# Tuning a minibinder against a DUF600 family protein

A tryptophan on a beta strand offers the largest aromatic surface at this site on the target, a DUF600 family protein from Enterobacterales. Nearby lie a strand edge, an acidic loop and a helix.

Target sequence: MSLDDKIYAEIGQLLFNAAPDDAKKIIMDAQLSLDGNCCQFKYNYINDSNDKHWFLPEDGLTDHKLRELLVSLRQFFVENIHSEQPPHWSGCIVTVDVEKMKLNVDFKYED

Starting binder, 71 residues: MKAKKVSEEELKKLIEEKEYEVSEEEKKDLDELPLGVDIYLVEKEDYIDVIVQITNPETKERIVYNLPKKN

Predicted starting complex, target first:
């Protein structure tokens, strides 16, 4: 298992643990500062009735752990992705399908 | 990871006692803390990280950041 696979798995687990029990999809919208020391989060879930609601992790350290994982993930891109594209994404939207335990990440770029 | 939630007064005392250094920008941020602010001390092997978590009550957005240790 590659390092980034471990990071994705840990992000998914934290989101699953933080979301309400009736969530069938979990959505995290994250904006990570250039130096990685600051991250802004917005969380939503979709319930069985297909309604979208916000939530916040109750454990105050969950956001901190997610920021550290995003820093590690971005560092992985810097060290392992040698392309013409900028390696420094500014944020991401993570979607977790709870029933299938599948995770999708859409990266954001500012330039 | 061992973490402790602290009050603003406890944090200011620790800064005065030379345990933490903060930039002028971050000192300004700490002086203007909004509602929903939580501060955590996360123990490392030979230093302590100071984590500030701010929740915007209107937008439900959360900001988390780590205060710098030195310089």
């Amino acid at each position: 298992m590659s390092l980034d696979d471990k990071i994705y798995a840990e992000i998914g687990q934290l989101l699953f643990n933080a979301a309400p029990d009736d969530a069938k999809k979990i959505i995290m919208d994250a904006q990570l500062s250039l130096d990685g020391n600051c991250c802004q989060f917005k969380y939503n879930y979709i319930n069985d009735s297909n309604d979208k609601h916000w939530f916040l992790p109750e454990d105050g350290l969950t956001d901190h752990k997610l920021r550290e994982l995003l820093v590690s993930l971005r560092q992985f891109f810097v060290e392992n992705i040698h392309s013409e594209q900028p390696p420094h994404w500014s944020g991401c939207i993570v979607t977790v399908d709870v029933e299938k335990m599948k995770l999708n990440v859409d990266f954001k770029y500012e330039d | 990871m061992k973490a402790k939630k602290v009050s603003e007064e406890e944090l200011k005392k620790l800064i005065e006692e030379k345990e933490y250094e903060v930039s002028e920008e971050e000192k300004k941020d700490l002086d203007e803390l909004p509602l929903g602010v939580d501060i955590y001390l996360v123990e490392k092997e030979d230093y302590i990280d100071v984590i500030v978590q701010i929740t915007n009550p209107e937008t439900k957005e959360r900001i988390v950041y780590n205060l710098p240790k030195k310089n």

All structures and binding effects here are computed predictions, not experimental findings.

The binder's third strand pairs with the target, its residues R62, V64 and N66 making backbone hydrogen bonds to target F41, C39 and N37. Its other strands face the target helix. Each variant is made from the current lead, initially the starting binder, and compared with it.

## 1. N to V at position 66

Binder N66 holds target N37 backbone to backbone. The variant behaves in the model as an equivalent binder, and the lead stays. Valine keeps the bond, which needs no particular side chain, and adds contact with target R67 to no evident benefit.

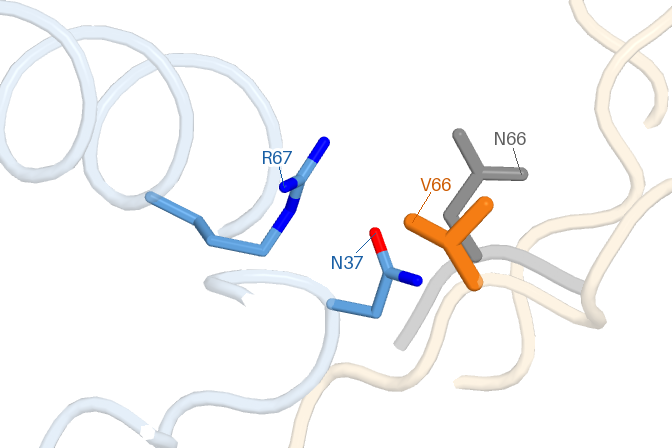
N to V at position 66 beside target N37 and R67, with the old side chain gray, the new one orange and target residues blue. Throughout, dashed lines are the polar contacts of just the one model drawn; the discussion ignores those that don't recur across predictions.

## 2. I to Y at position 63

Binder I63 rests against target Q40. According to the prediction, the variant binds no differently from the current lead, so isoleucine remains. Tyrosine adds a hydrogen bond to Q40, which may merely replace bonds to water.

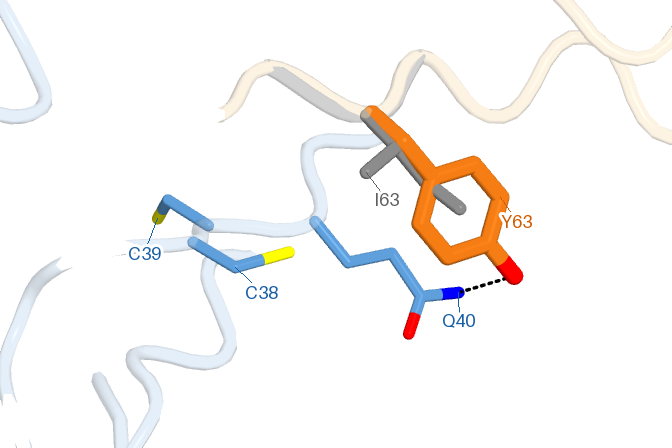
I to Y at position 63, with target C38, C39 and Q40.

## 3. A to L at position 3

Binder A3, in a loop, touches target L61. The mutation is predicted to hinder binding and is dropped. Leucine still reaches L61, but binder Y40, Q53 and V64 lose contacts with the target helix, suggesting that the extra bulk disturbs the fit.

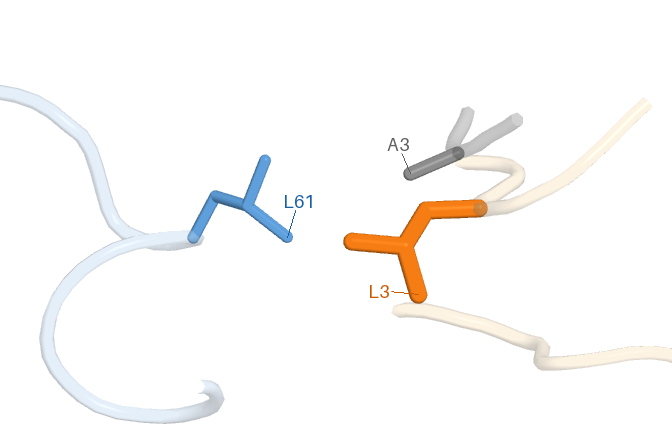
A to L at position 3, with target L61.

## 4. Y to L at position 40 and I to Y at position 51

Binder Y40 lies against target G60 and L61, and binder I51 against target H64. Evaluated in the model, this variant binds more weakly than the current lead and is set aside. Leucine keeps only the G60 contact, while the new tyrosine hydrogen-bonds to target H64 and E68. Either mutation could be responsible.

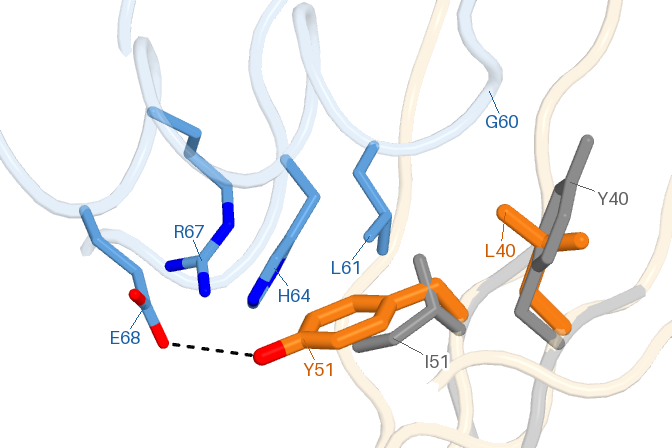
Y to L at position 40 and I to Y at position 51, with target G60, L61, H64 and E68.

## 5. K to R at position 60

Binder K60 leans on the target tryptophan, W54. The variant's predicted affinity is higher, and it becomes the current lead. Arginine touches both W54 and target L56, and several contacts around the target helix rearrange. Its flat, charged tip may suit the aromatic ring better than lysine's amine does.

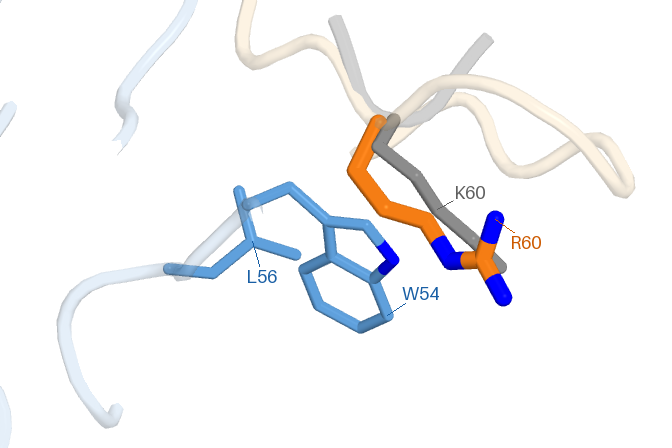
K to R at position 60, with target W54 and L56.

## 6. I to Y at position 51

In the current lead, binder I51 sits against target G60 and D63. The variant behaves as a severely compromised binder in the model and is discarded. Tyrosine instead meets target H64 and hydrogen-bonds to target E68, while binder A3, Y40 and V42 lose contacts. The ring is probably too large for isoleucine's place against the helix.

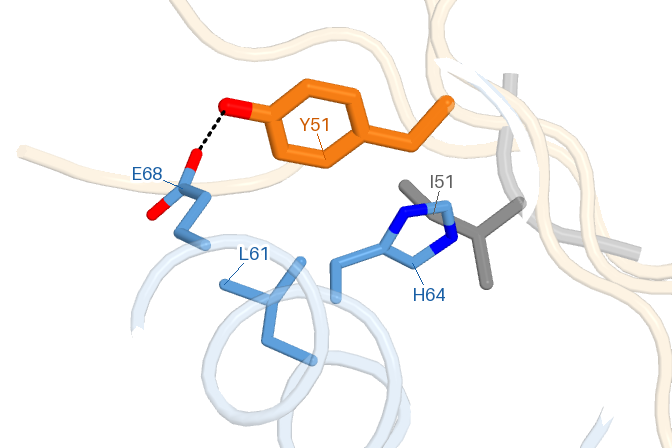
I to Y at position 51, the old binder overlaid on the new pose, with target L61, H64 and E68.

## 7. I to R at position 63

Binder I63 still contacts target Q40. The prediction has this variant binding no differently from the current lead, which stands. Arginine keeps that contact, although binder E61 loses its hydrogen bond to Q40 and its salt bridge to target K42. Position 63 appears to accept quite different side chains.

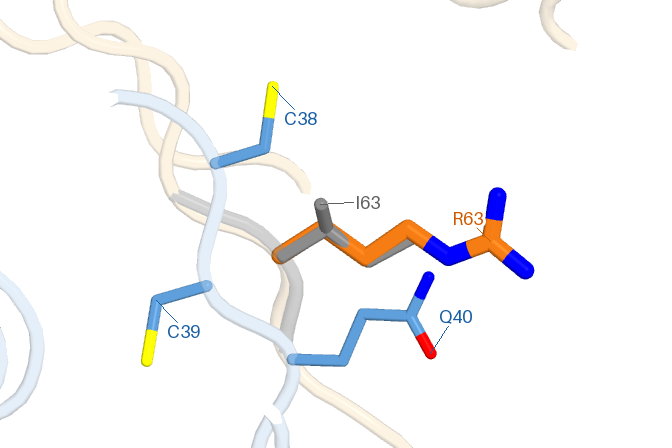
I to R at position 63, with target C38, C39 and Q40.

## 8. D to T at position 49

Binder D49, on the second strand, hydrogen-bonds to target H64 and forms a salt bridge with target R67. For this binder, the mutation hinders predicted binding, so aspartate stays. Threonine preserves the hydrogen bond but has no charge to pair with R67, the likely cause of the loss.

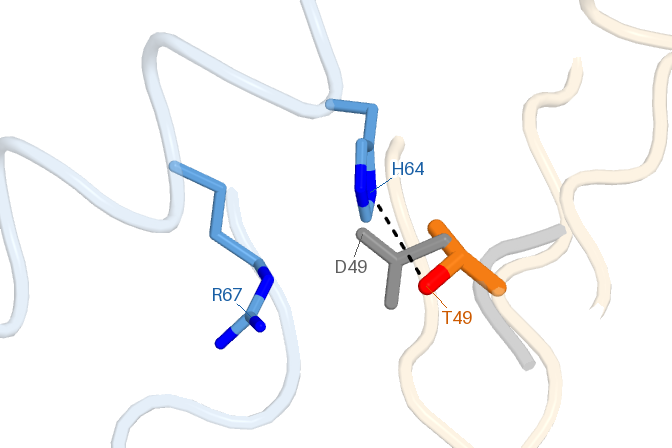
D to T at position 49, with target H64 and R67.

## 9. R to H at position 62

Besides pairing with target F41, binder R62 touches target Y43 and L56, hydrogen-bonds to the target P57 backbone and forms a salt bridge with target D63. On evaluation, the variant is predicted to bind as strongly as the current lead and is not adopted. Histidine keeps the pairing and packing and hydrogen-bonds to D63, so the salt bridge seems dispensable.

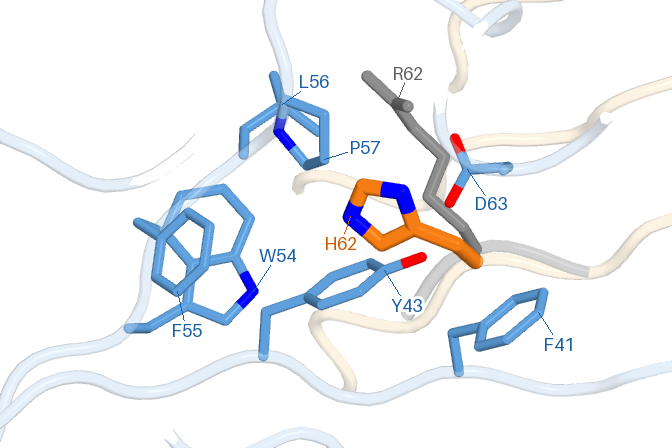
R to H at position 62, with target F41, Y43, L56, P57 and D63.

## 10. R to A at position 62

Binder R62 reaches from the paired strand to target Y43, L56, P57 and D63. The variant's computed affinity is higher, making it the current lead. Alanine retains the backbone bond to target F41 and nestles against F41 and D63. Binder Q53 gains hydrogen bonds to the backbone of target P57 and D59, and binder I51 regains target H64. A small residue plausibly lets its neighbours settle closer.

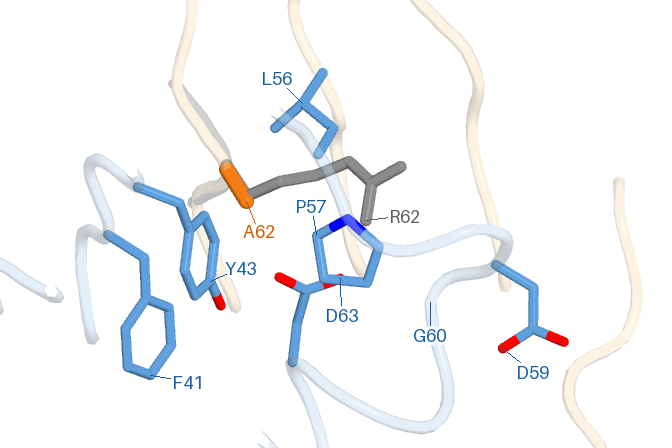
R to A at position 62, with target F41, Y43, L56, P57 and D63.

## 11. I to E at position 51

Binder I51 now touches target G60, D63 and H64. The modelled variant behaves as a far poorer binder and is rejected. Glutamate puts its negative charge beside D63, and binder K44 and D49 lose their salt bridges to target E68 and R67. Charge repulsion is a likely explanation.

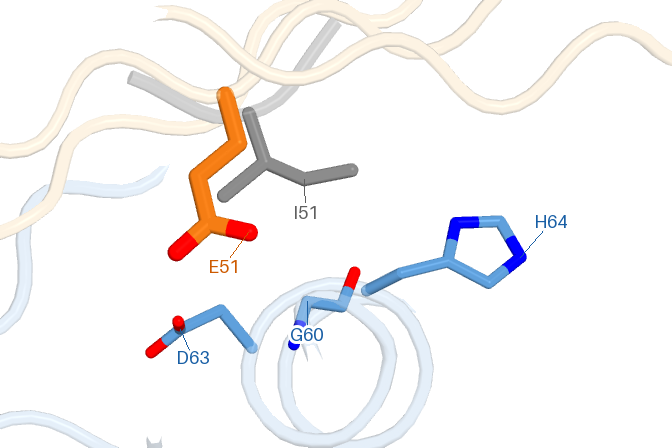
I to E at position 51, with target G60, D63 and H64.

## 12. R to G at position 60

Binder R60 rests on target W54. According to the prediction, the variant binds much worse than the current lead, so arginine is kept. Glycine only grazes W54 and its surroundings. Losing the side chain probably uncovers the ring, and glycine's flexibility may also loosen the binder strand.

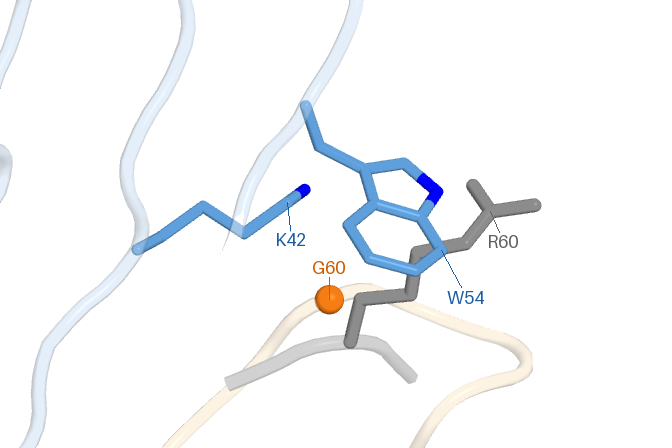
R to G at position 60, with target K42 and W54.

## 13. I to K at position 51 and Y to N at position 65

Binder I51 contacts target G60, D63 and H64, while binder Y65 covers target C38. Together, the mutations are predicted to hinder binding severely, and neither is kept. The model cannot place this binder reliably, so contacts offer no explanation. Losing isoleucine would fit the earlier results at position 51, but the two effects cannot be separated.

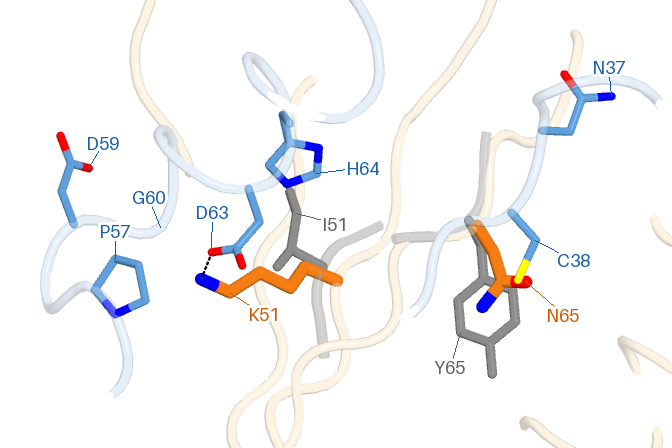
I to K at position 51 and Y to N at position 65, with target C38, G60, D63 and H64.

## 14. T to I at position 59

Binder T59, on the third strand, has no lasting contact with the target. As modelled, this variant binds as strongly as the current lead, which is retained. Isoleucine finds no stable partner either, so its added hydrophobic surface presumably goes unused.

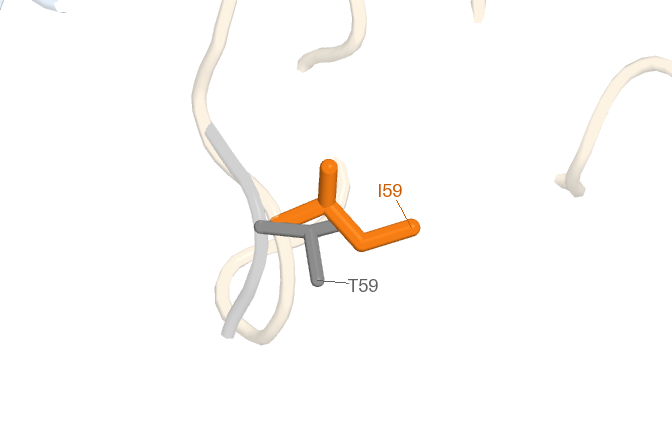
T to I at position 59, with no target residue near enough to draw.

## 15. S to T at position 7

Binder S7 sits in a loop without consistently touching the target. Predicted affinity is about the same, and serine stays. Threonine also fails to engage the target, as might be expected of a conservative change outside the interface.

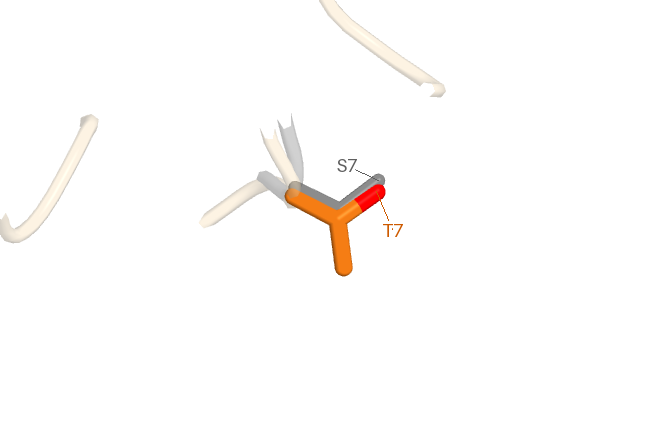
S to T at position 7, with no target residue within drawing range.

## 16. Y to F at position 65

Binder Y65 lies over target C38. In the model, the variant behaves as a binder equivalent to the current lead and is not carried forward. Phenylalanine makes the same contact, suggesting that the hydroxyl contributes little.

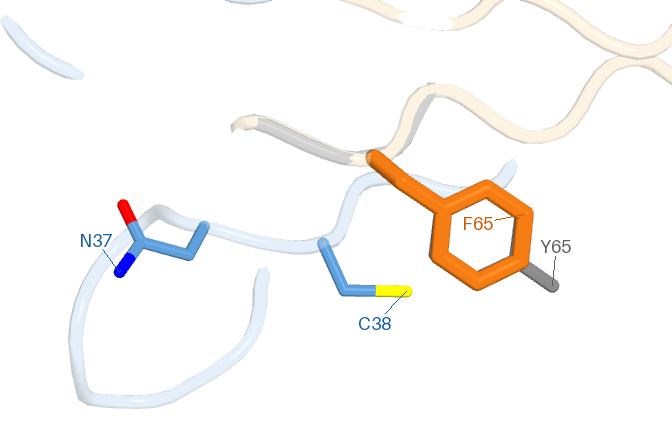
Y to F at position 65, with target N37 and C38.

## 17. Y to Q at position 40

Binder Y40, on the first strand, now touches target D59 and G60. By prediction, the variant binds no differently from the current lead, so tyrosine remains. Glutamine trades that packing for a hydrogen bond to the G60 backbone, while binder K2 and A3 pick up D59. Gains and losses may cancel.

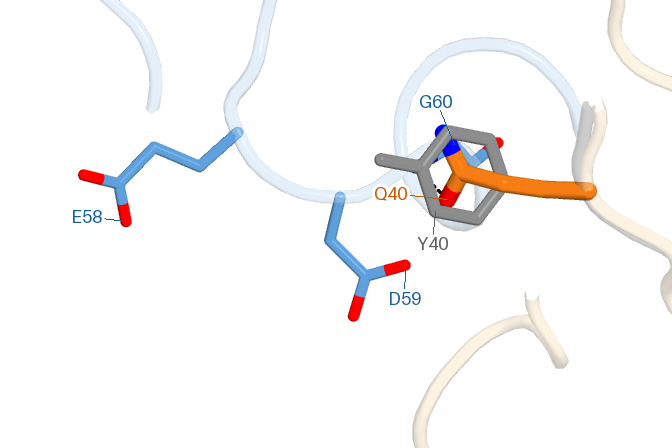
Y to Q at position 40, with target E58, D59 and G60.

## 18. M to E at position 1 and T to S at position 55

Binder M1 only brushes target L61, and binder T55, on the second strand, scarcely reaches target L56. For this binder, the pair is predicted to help binding, and both are kept. Glutamate stays as peripheral as methionine, whereas serine settles against target W54. That contact could explain the gain, but neither mutation is tested alone.

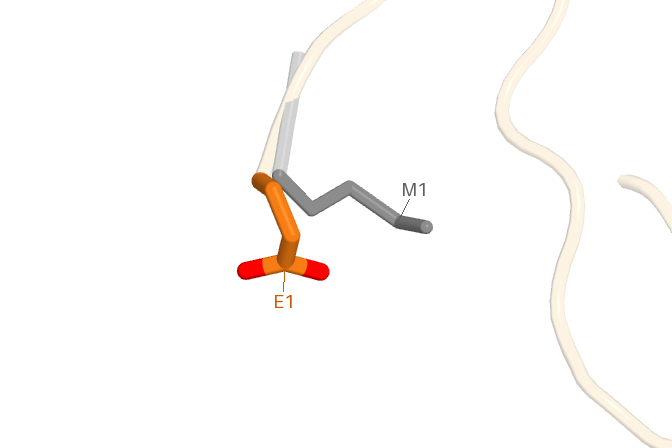
M to E at position 1, with no target residue close enough to show.

## The final design

The best design is variant 18, predicted to bind far better than the starting binder. It carries M to E at position 1, T to S at position 55, K to R at position 60 and R to A at position 62, and its interface is modelled with confidence.

Final sequence: EKAKKVSEEELKKLIEEKEYEVSEEEKKDLDELPLGVDIYLVEKEDYIDVIVQISNPETREAIVYNLPKKN

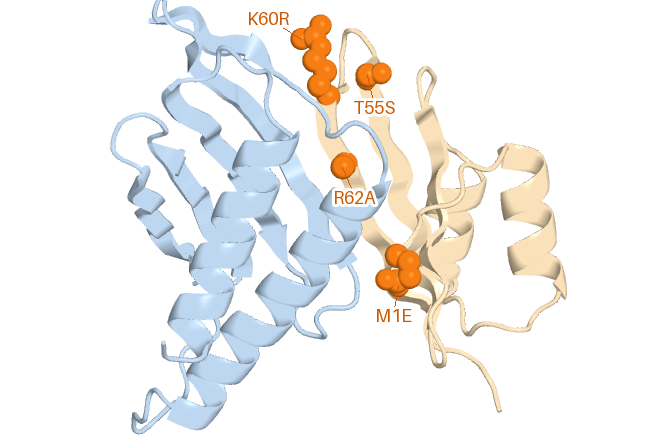
The final complex, with the target pale blue, the binder pale orange and side chains that differ from the start as orange spheres.

## What this target wants from a binder

The predictions favor a strand that pairs through binder positions 62, 64 and 66 with target F41, C39 and N37. At position 62, alanine is preferred to arginine or histidine, despite their richer contacts. At position 60, arginine against target W54 is the best residue tried. Binder S55 meets the same ring, though it is supported only in combination with binder E1.

Against the target helix, the predictions favor a moderately sized hydrophobic residue, isoleucine, at binder position 51, and a negatively charged aspartate at position 49 to pair with target R67. Binder positions 7, 40, 59, 63, 65 and 66 tolerate the single mutations tried, without gain.

The changes to avoid, by these predictions, are a bulky aromatic or an acid at binder position 51, glycine at 60, loss of the charge at 49 and leucine in place of the small alanine at 3.